# Mutations at the interface of a nanobody designed against glutaredoxin

Target, glutaredoxin from a Bacteroidota bacterium: MQIVNSGSVLFYNGTDSLGKKTYAYAKSQGEKMNFQDLNLASLSSTTLQVILHALKISAKDLINRADPRYQAQWRGKELDDDAWLNVLKKNPYLIKWPILFHNGNVYLCQTPNDVFKK

Starting nanobody (VHH): QVQLQESGGGLVQAGGSLRLSCAASGSTSSIYLTGWYRQAPGKEREFVAGITNDGFPLYADSVKGRFTISRDNAKNTVYLQMNSLKPEDTAVYYCAVGLSKNVLAFVTGAGNIDYWGQGTQVTVSS

Co-folded model of the target and the binder:
Amino acid sequence: MQIVNSGSVLFYNGTDSLGKKTYAYAKSQGEKMNFQDLNLASLSSTTLQVILHALKISAKDLINRADPRYQAQWRGKELDDDAWLNVLKKNPYLIKWPILFHNGNVYLCQTPNDVFKK
Amino acid sequence: QVQLQESGGGLVQAGGSLRLSCAASGSTSSIYLTGWYRQAPGKEREFVAGITNDGFPLYADSVKGRFTISRDNAKNTVYLQMNSLKPEDTAVYYCAVGLSKNVLAFVTGAGNIDYWGQGTQVTVSS
Repeated sequence: MQIVNSGSVLFYNGTDSLGKKTYAYAKSQGEKMNFQDLNLASLSSTTLQVILHALKISAKDLINRADPRYQAQWRGKELDDDAWLNVLKKNPYLIKWPILFHNGNVYLCQTPNDVFKK
Repeated sequence: QVQLQESGGGLVQAGGSLRLSCAASGSTSSIYLTGWYRQAPGKEREFVAGITNDGFPLYADSVKGRFTISRDNAKNTVYLQMNSLKPEDTAVYYCAVGLSKNVLAFVTGAGNIDYWGQGTQVTVSS
């Protein structure tokens, strides 16, 4: 995984609809950023820690609860924050991708247009 | 300008402990991140641990649970407590300082390391 010093990095899940649309939109607008498809590159646990700190949220809050795998396997489980962090580390597809990094700031993208929040 | 003074390296048996110190002087109010990288012979320099100026610690997976980073703001000093040391922890350890809030660049080595220490050798014998 290549991270640029002062540029933008977009992490996305290339197998879900929002990920595909966000990537396509950013590309169509000529965005010069580092695109990291979750399915082609690994995400370090250090990067996860950076995300949670920057957003000032808990690991549980970073879960995409609409994901069928969360609903099937994890809904209703009573875990502490460290345990949820471990769940995300082992199941990164549960994270609320896409996530944009720009000059030290971290943004959750809820629509493709959110790549311009920076 | 920032000047860094490292200390605390040495030789230790596996299972032992060491504490590294990185004392900063000069324009220390500009520091956002202080941390440690290490480089073993024949390997690339790698992130070990870091701490932000507001006290948020970060650890590489290989050291999490064994190493603790901490900050003494009154002394402008960052400490790395290294417990349960293993032979694979053998490396030259470098203090690293970043001036910007780009934490991701700092921990991945992509940038935001504006000052390096001279390095201190840590050797863990089996």

The site combined a helical face of the target (Ser45, Thr46, Gln49, Val50, His53) with Ile3, Phe101, Gly104 and Asn105. The binder's CDR2 and framework met the helix, while CDR3 touched the helix and reached the other residues. Numbering runs sequentially along each chain rather than by an antibody scheme.

All structures and binding effects were model predictions, and experiments might show otherwise. Each trial mutated the best binder so far, called the reference, and was compared with it.

## 1. p.Val107Tyr, p.Gly111Asp and p.Asn112Asp

The calculation strongly disfavored these CDR3 mutations. Val107 had rested against target Thr46, whereas Gly111 and Asn112 had no stable contact. The variant could not be placed reliably, leaving crowding by tyrosine and the neighboring negative charges as possible, unseparated causes.

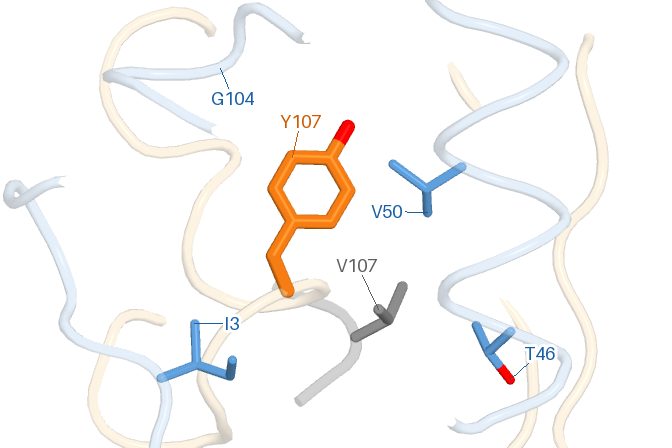
p.Val107Tyr, overlaid on the reference pose near target Ile3, Thr46 and Val50, with the old side chain gray, the new one orange and target residues blue. In every panel, a dashed line is a polar contact in that particular model; only those that persist from model to model count as bonds in the text.

## 2. p.Phe56His

The calculation was essentially indifferent to this CDR2 mutation, and the reference stood. Phenylalanine had contacted target Gln49 and His53; the smaller, more polar histidine kept only His53. A new backbone hydrogen bond from binder Tyr59 to target Gln49 may have compensated.

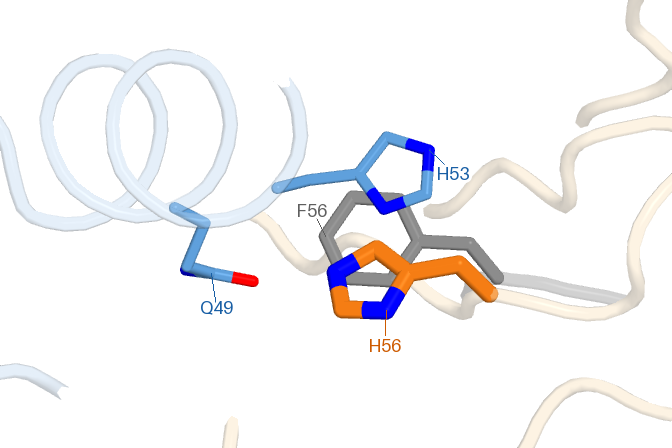
p.Phe56His beside target Gln49 and His53.

## 3. p.Asp54Pro, p.Leu58Thr and p.Tyr59Glu

This CDR2 combination was heavily disfavored. Asp54 had grazed target His53, Leu58 had covered target Gln49 and Val50, and the Tyr59 backbone had hydrogen-bonded to target Thr46. No dependable pose emerged. Proline restricts the backbone and threonine offers less nonpolar surface than leucine, but no single cause could be assigned.

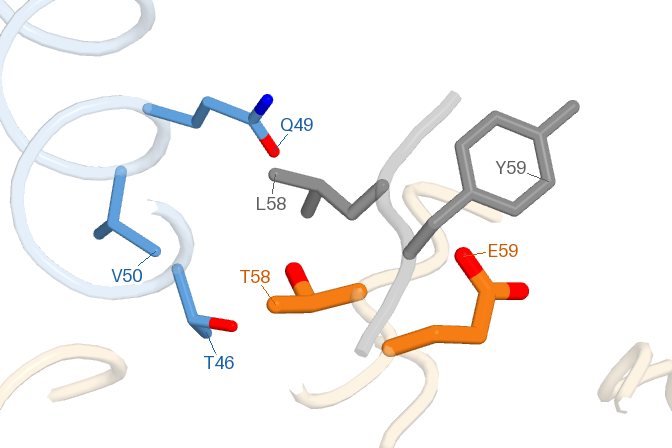
p.Leu58Thr and p.Tyr59Glu with target Thr46, Gln49 and Val50.

## 4. p.Phe56His and p.Asn102Asp

Favored by the calculation, this pair became the reference. His56 again touched only target His53, and the bond from binder Tyr59 to target Gln49 reappeared. In CDR3, Asp102 lay against target Gly104 as asparagine had, while binder Leu104 gained target Val9. Since p.Phe56His alone had been neutral, the gain probably involved Asp102, although its contacts did not reveal a role for the charge.

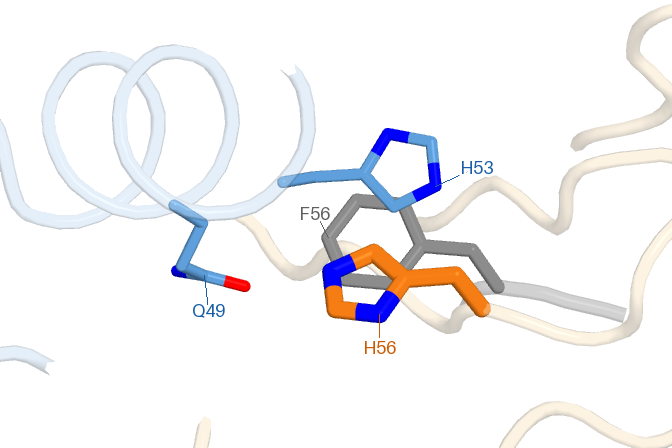
p.Phe56His with target Gln49 and His53.

## 5. p.Leu33Ile, p.His56Phe and p.Tyr59Arg

The calculation favored these mutations, and all were carried forward alongside Asp102. Residue 33, in CDR1, had no lasting target contact in either form. The restored Phe56 spanned target Gln49 and His53 again. Arg59 kept the backbone hydrogen bond to target Thr46, though not that to Gln49, and binder Asp54 gained a hydrogen bond to target His53. Fuller engagement of His53 may have helped, but no mutation could be credited individually.

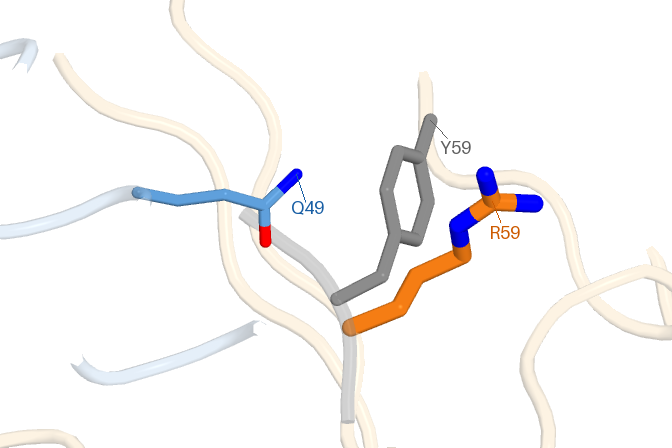
p.Tyr59Arg near target Gln49.

## 6. p.Leu58Ile

This CDR2 mutation was neither favored nor disfavored, and Leu58 stayed. Moving the side-chain branch toward the backbone shifted its contacts from target Gln49 and Val50 to Thr46 and Gln49. Target Thr46 meanwhile lost its backbone hydrogen bond from binder Arg59 and its contact with binder Val107. Gains and losses apparently balanced.

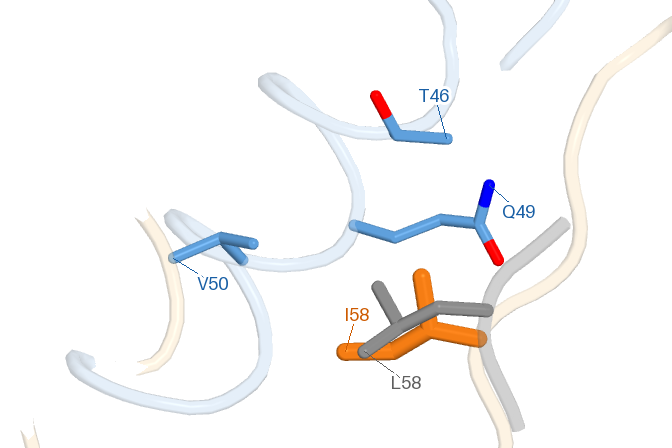
p.Leu58Ile among target Thr46, Gln49 and Val50.

## 7. p.Thr52Val, p.Pro57Ile and p.Thr108Gln

Together these were disfavored by the calculation. In CDR2, Val52 only brushed target His53, against which threonine had packed, and Ile57 remained as marginal to target Gln49 as proline. In CDR3, Gln108 preserved the contact with target Ile3. These modest differences did not identify a cause, though removing proline might have loosened the loop.

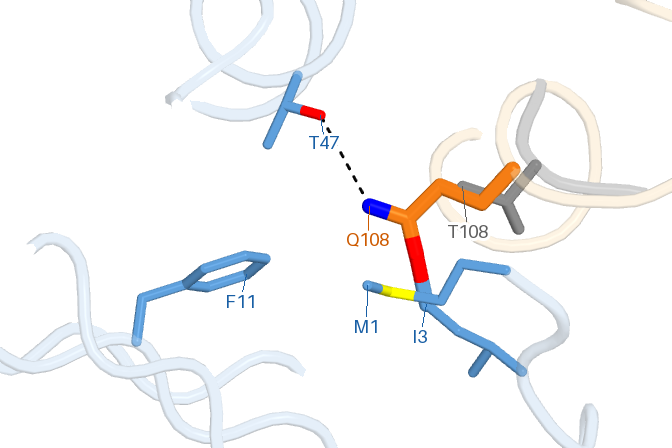
p.Thr108Gln near target Met1, Ile3, Phe11 and Thr47.

## 8. p.Asp54Gly and p.Val107Ile

The calculation disfavored this pair. Glycine gave up both the hydrogen bond and the packing of Asp54 with target His53, while Ile107 met target Thr46 as valine had. Binder Leu58 gained target Thr46, and binder Lys101 lost target Gly104. The missing carboxylate was a plausible cause, but the larger Ile107 could also have contributed.

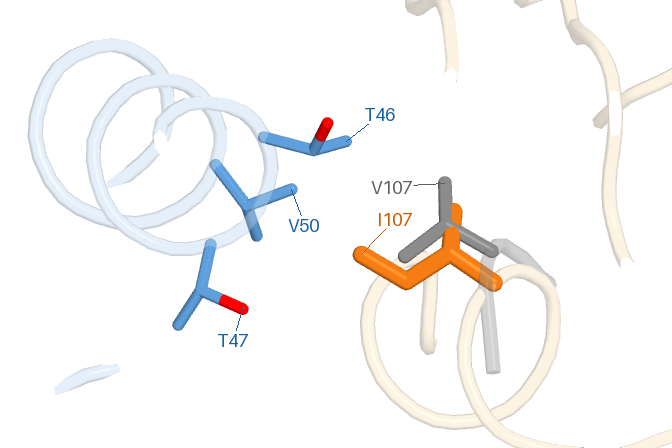
p.Val107Ile with target Thr46, Thr47 and Val50.

## 9. p.Thr108Met

This single CDR3 mutation was strongly disfavored. Threonine had lain against target Ile3; methionine left it and only skimmed target Asn34. The hydrogen bond from binder Asp54 to target His53 also disappeared, suggesting a wider shift. A compact side chain seemed to suit this spot, consistent with, though not established by, the earlier variant containing Gln108.

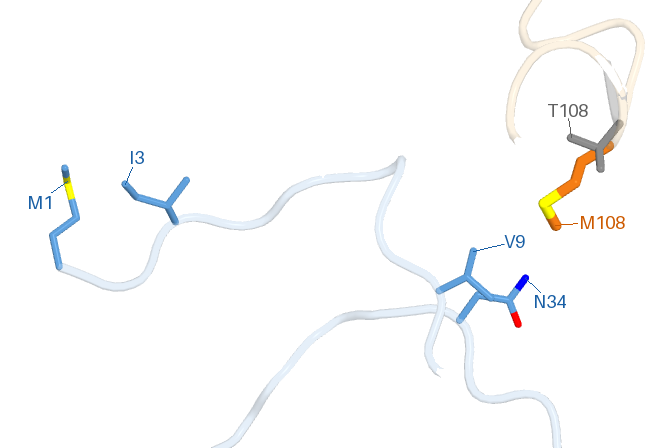
p.Thr108Met near target Met1, Ile3, Val9 and Asn34.

## 10. p.Phe56Met and p.Val103Met

The two methionines were disfavored by the calculation. Met56 retained target Gln49 and His53, and Met103, in CDR3, added target His53 to valine's contact with Val50. However, binder Asp54 lost its hydrogen bond to target His53. Flexible chains in place of a ring and a compact branch may have disturbed the arrangement around that histidine.

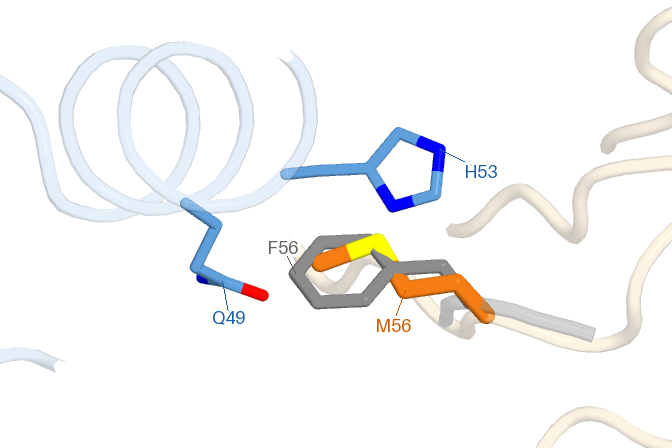
p.Phe56Met against target Gln49 and His53.

## 11. p.Leu104Ile

The calculation disfavored this CDR3 mutation by a wide margin. In the reference, leucine sat against target Val9, Phe11 and Phe101, a hydrophobic patch on the strands. Isoleucine kept Phe101 but otherwise met the helix at target Thr47 and Val50. Binder Phe47, Leu58 and Asp102 lost contact with target Thr46, Gln49 and Asn103, respectively. As the two side chains are isomers, shape probably mattered more than hydrophobicity.

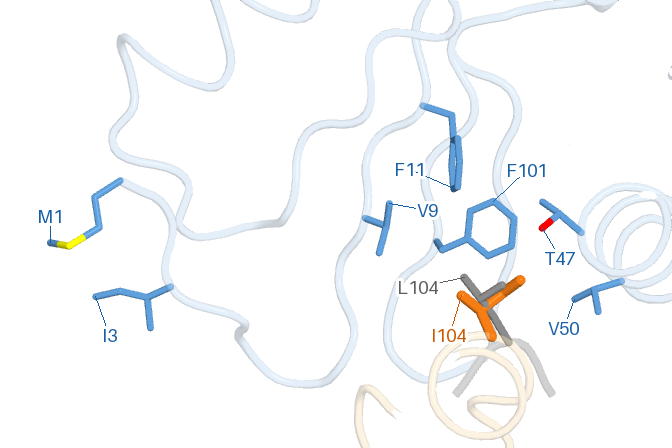
p.Leu104Ile among target Val9, Phe11, Thr47, Val50 and Phe101.

## 12. p.Thr52Val

On its own, this mutation was favored and entered the reference. Valine packed against target His53 as threonine had, and binder Lys101 lost its contact with target Gly104. Exchanging a hydroxyl for a methyl may have suited the histidine ring, although no new contact explained the gain. The setback in trial 7 therefore probably involved p.Pro57Ile, p.Thr108Gln or both.

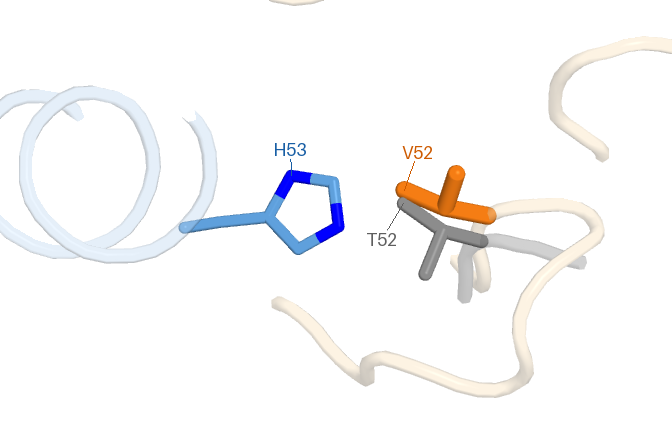
p.Thr52Val beside target His53.

## 13. p.Phe56Leu, p.Asp102Asn and p.Leu104Met

This set was sharply disfavored by the calculation. Leu56 kept target His53 but lost Gln49, and Asn102 touched target Asn103 as well as Gly104. Met104, like isoleucine before it, traded target Val9 and Phe11 for Thr47 and Val50. Binder Val52 left target His53, and a backbone hydrogen bond from binder Arg59 to target Gln49, present in this reference, was lost. The parallel with trial 11 pointed to position 104 without isolating it.

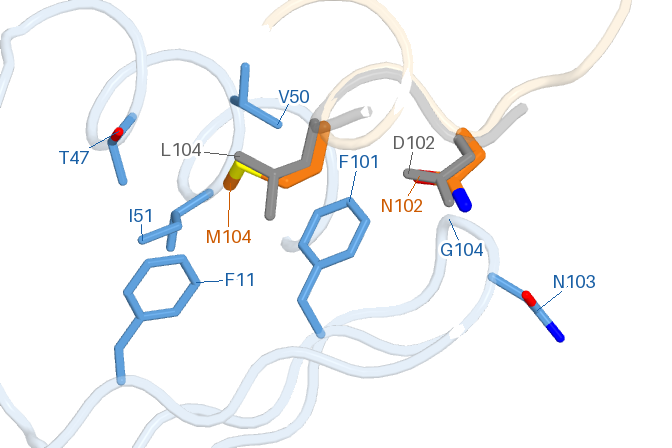
p.Leu104Met and p.Asp102Asn with target Phe11, Val50, Phe101, Asn103 and Gly104.

## 14. p.Val52Leu, p.Phe56Leu and p.Ala110Leu

The calculation disfavored the three leucines. Leu52 stayed on target His53, Leu56 again lost target Gln49, and Leu110, in CDR3, came only into glancing contact with target Ile3, as alanine had. Binder Leu58 lost target Val50, and the Arg59 backbone lost its bond to target Gln49. Reshaping CDR2 may have loosened its fit along the helix.

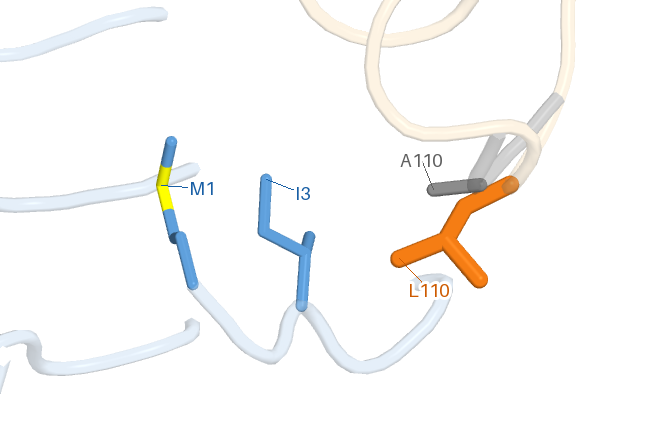
p.Ala110Leu near target Met1 and Ile3.

## 15. p.Asp54Pro and p.Ala110Phe

These mutations were disfavored. Proline abolished the hydrogen bond and packing of Asp54 with target His53, and Phe110 lost even alanine's faint contact with target Ile3. The result echoed the removal of Asp54 in trial 8, though again a second mutation was present.

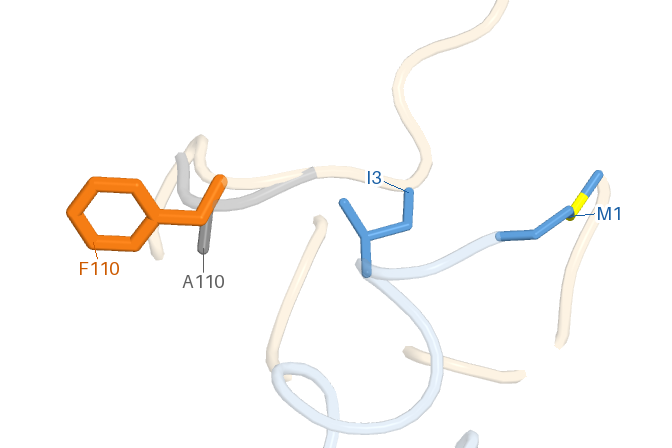
p.Ala110Phe near target Met1 and Ile3.

## Final design and target preferences

The best design, from trial 12, carried p.Leu33Ile, p.Thr52Val, p.Tyr59Arg and p.Asn102Asp. The calculation strongly favored it over the start, with moderate confidence in its interface.

Final sequence: QVQLQESGGGLVQAGGSLRLSCAASGSTSSIYITGWYRQAPGKEREFVAGIVNDGFPLRADSVKGRFTISRDNAKNTVYLQMNSLKPEDTAVYYCAVGLSKDVLAFVTGAGNIDYWGQGTQVTVSS

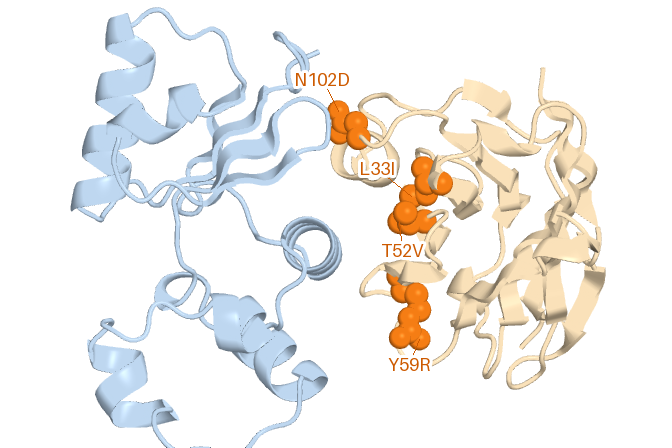
The final complex, with the target pale blue, the binder pale orange and side chains differing from the start as orange spheres.

Along the helix, the predictions favored a small nonpolar residue at binder position 52 and, less certainly, a hydrogen-bonding aspartate at 54, both against target His53. A ring suited binder position 56, and leucine or isoleucine suited 58, near target Gln49. The binder Arg59 backbone bonded to target Thr46 and Gln49, while Phe47, Val107 and Val103 covered target Thr46 and Val50. Framework Asp61, never varied, hydrogen-bonded to target Ser45 and formed a salt bridge with target Lys89.

Beyond the helix, the predictions favored leucine at binder position 104 against target Val9, Phe11 and Phe101, and probably aspartate at 102 beside target Gly104, with binder Lys101 bonded to target Asn105. The clearest mutations to avoid were p.Leu104Ile and p.Thr108Met. Removing Asp54 or enlarging binder residues 103, 107 or 110 was also disfavored, but only ever in combination with other mutations.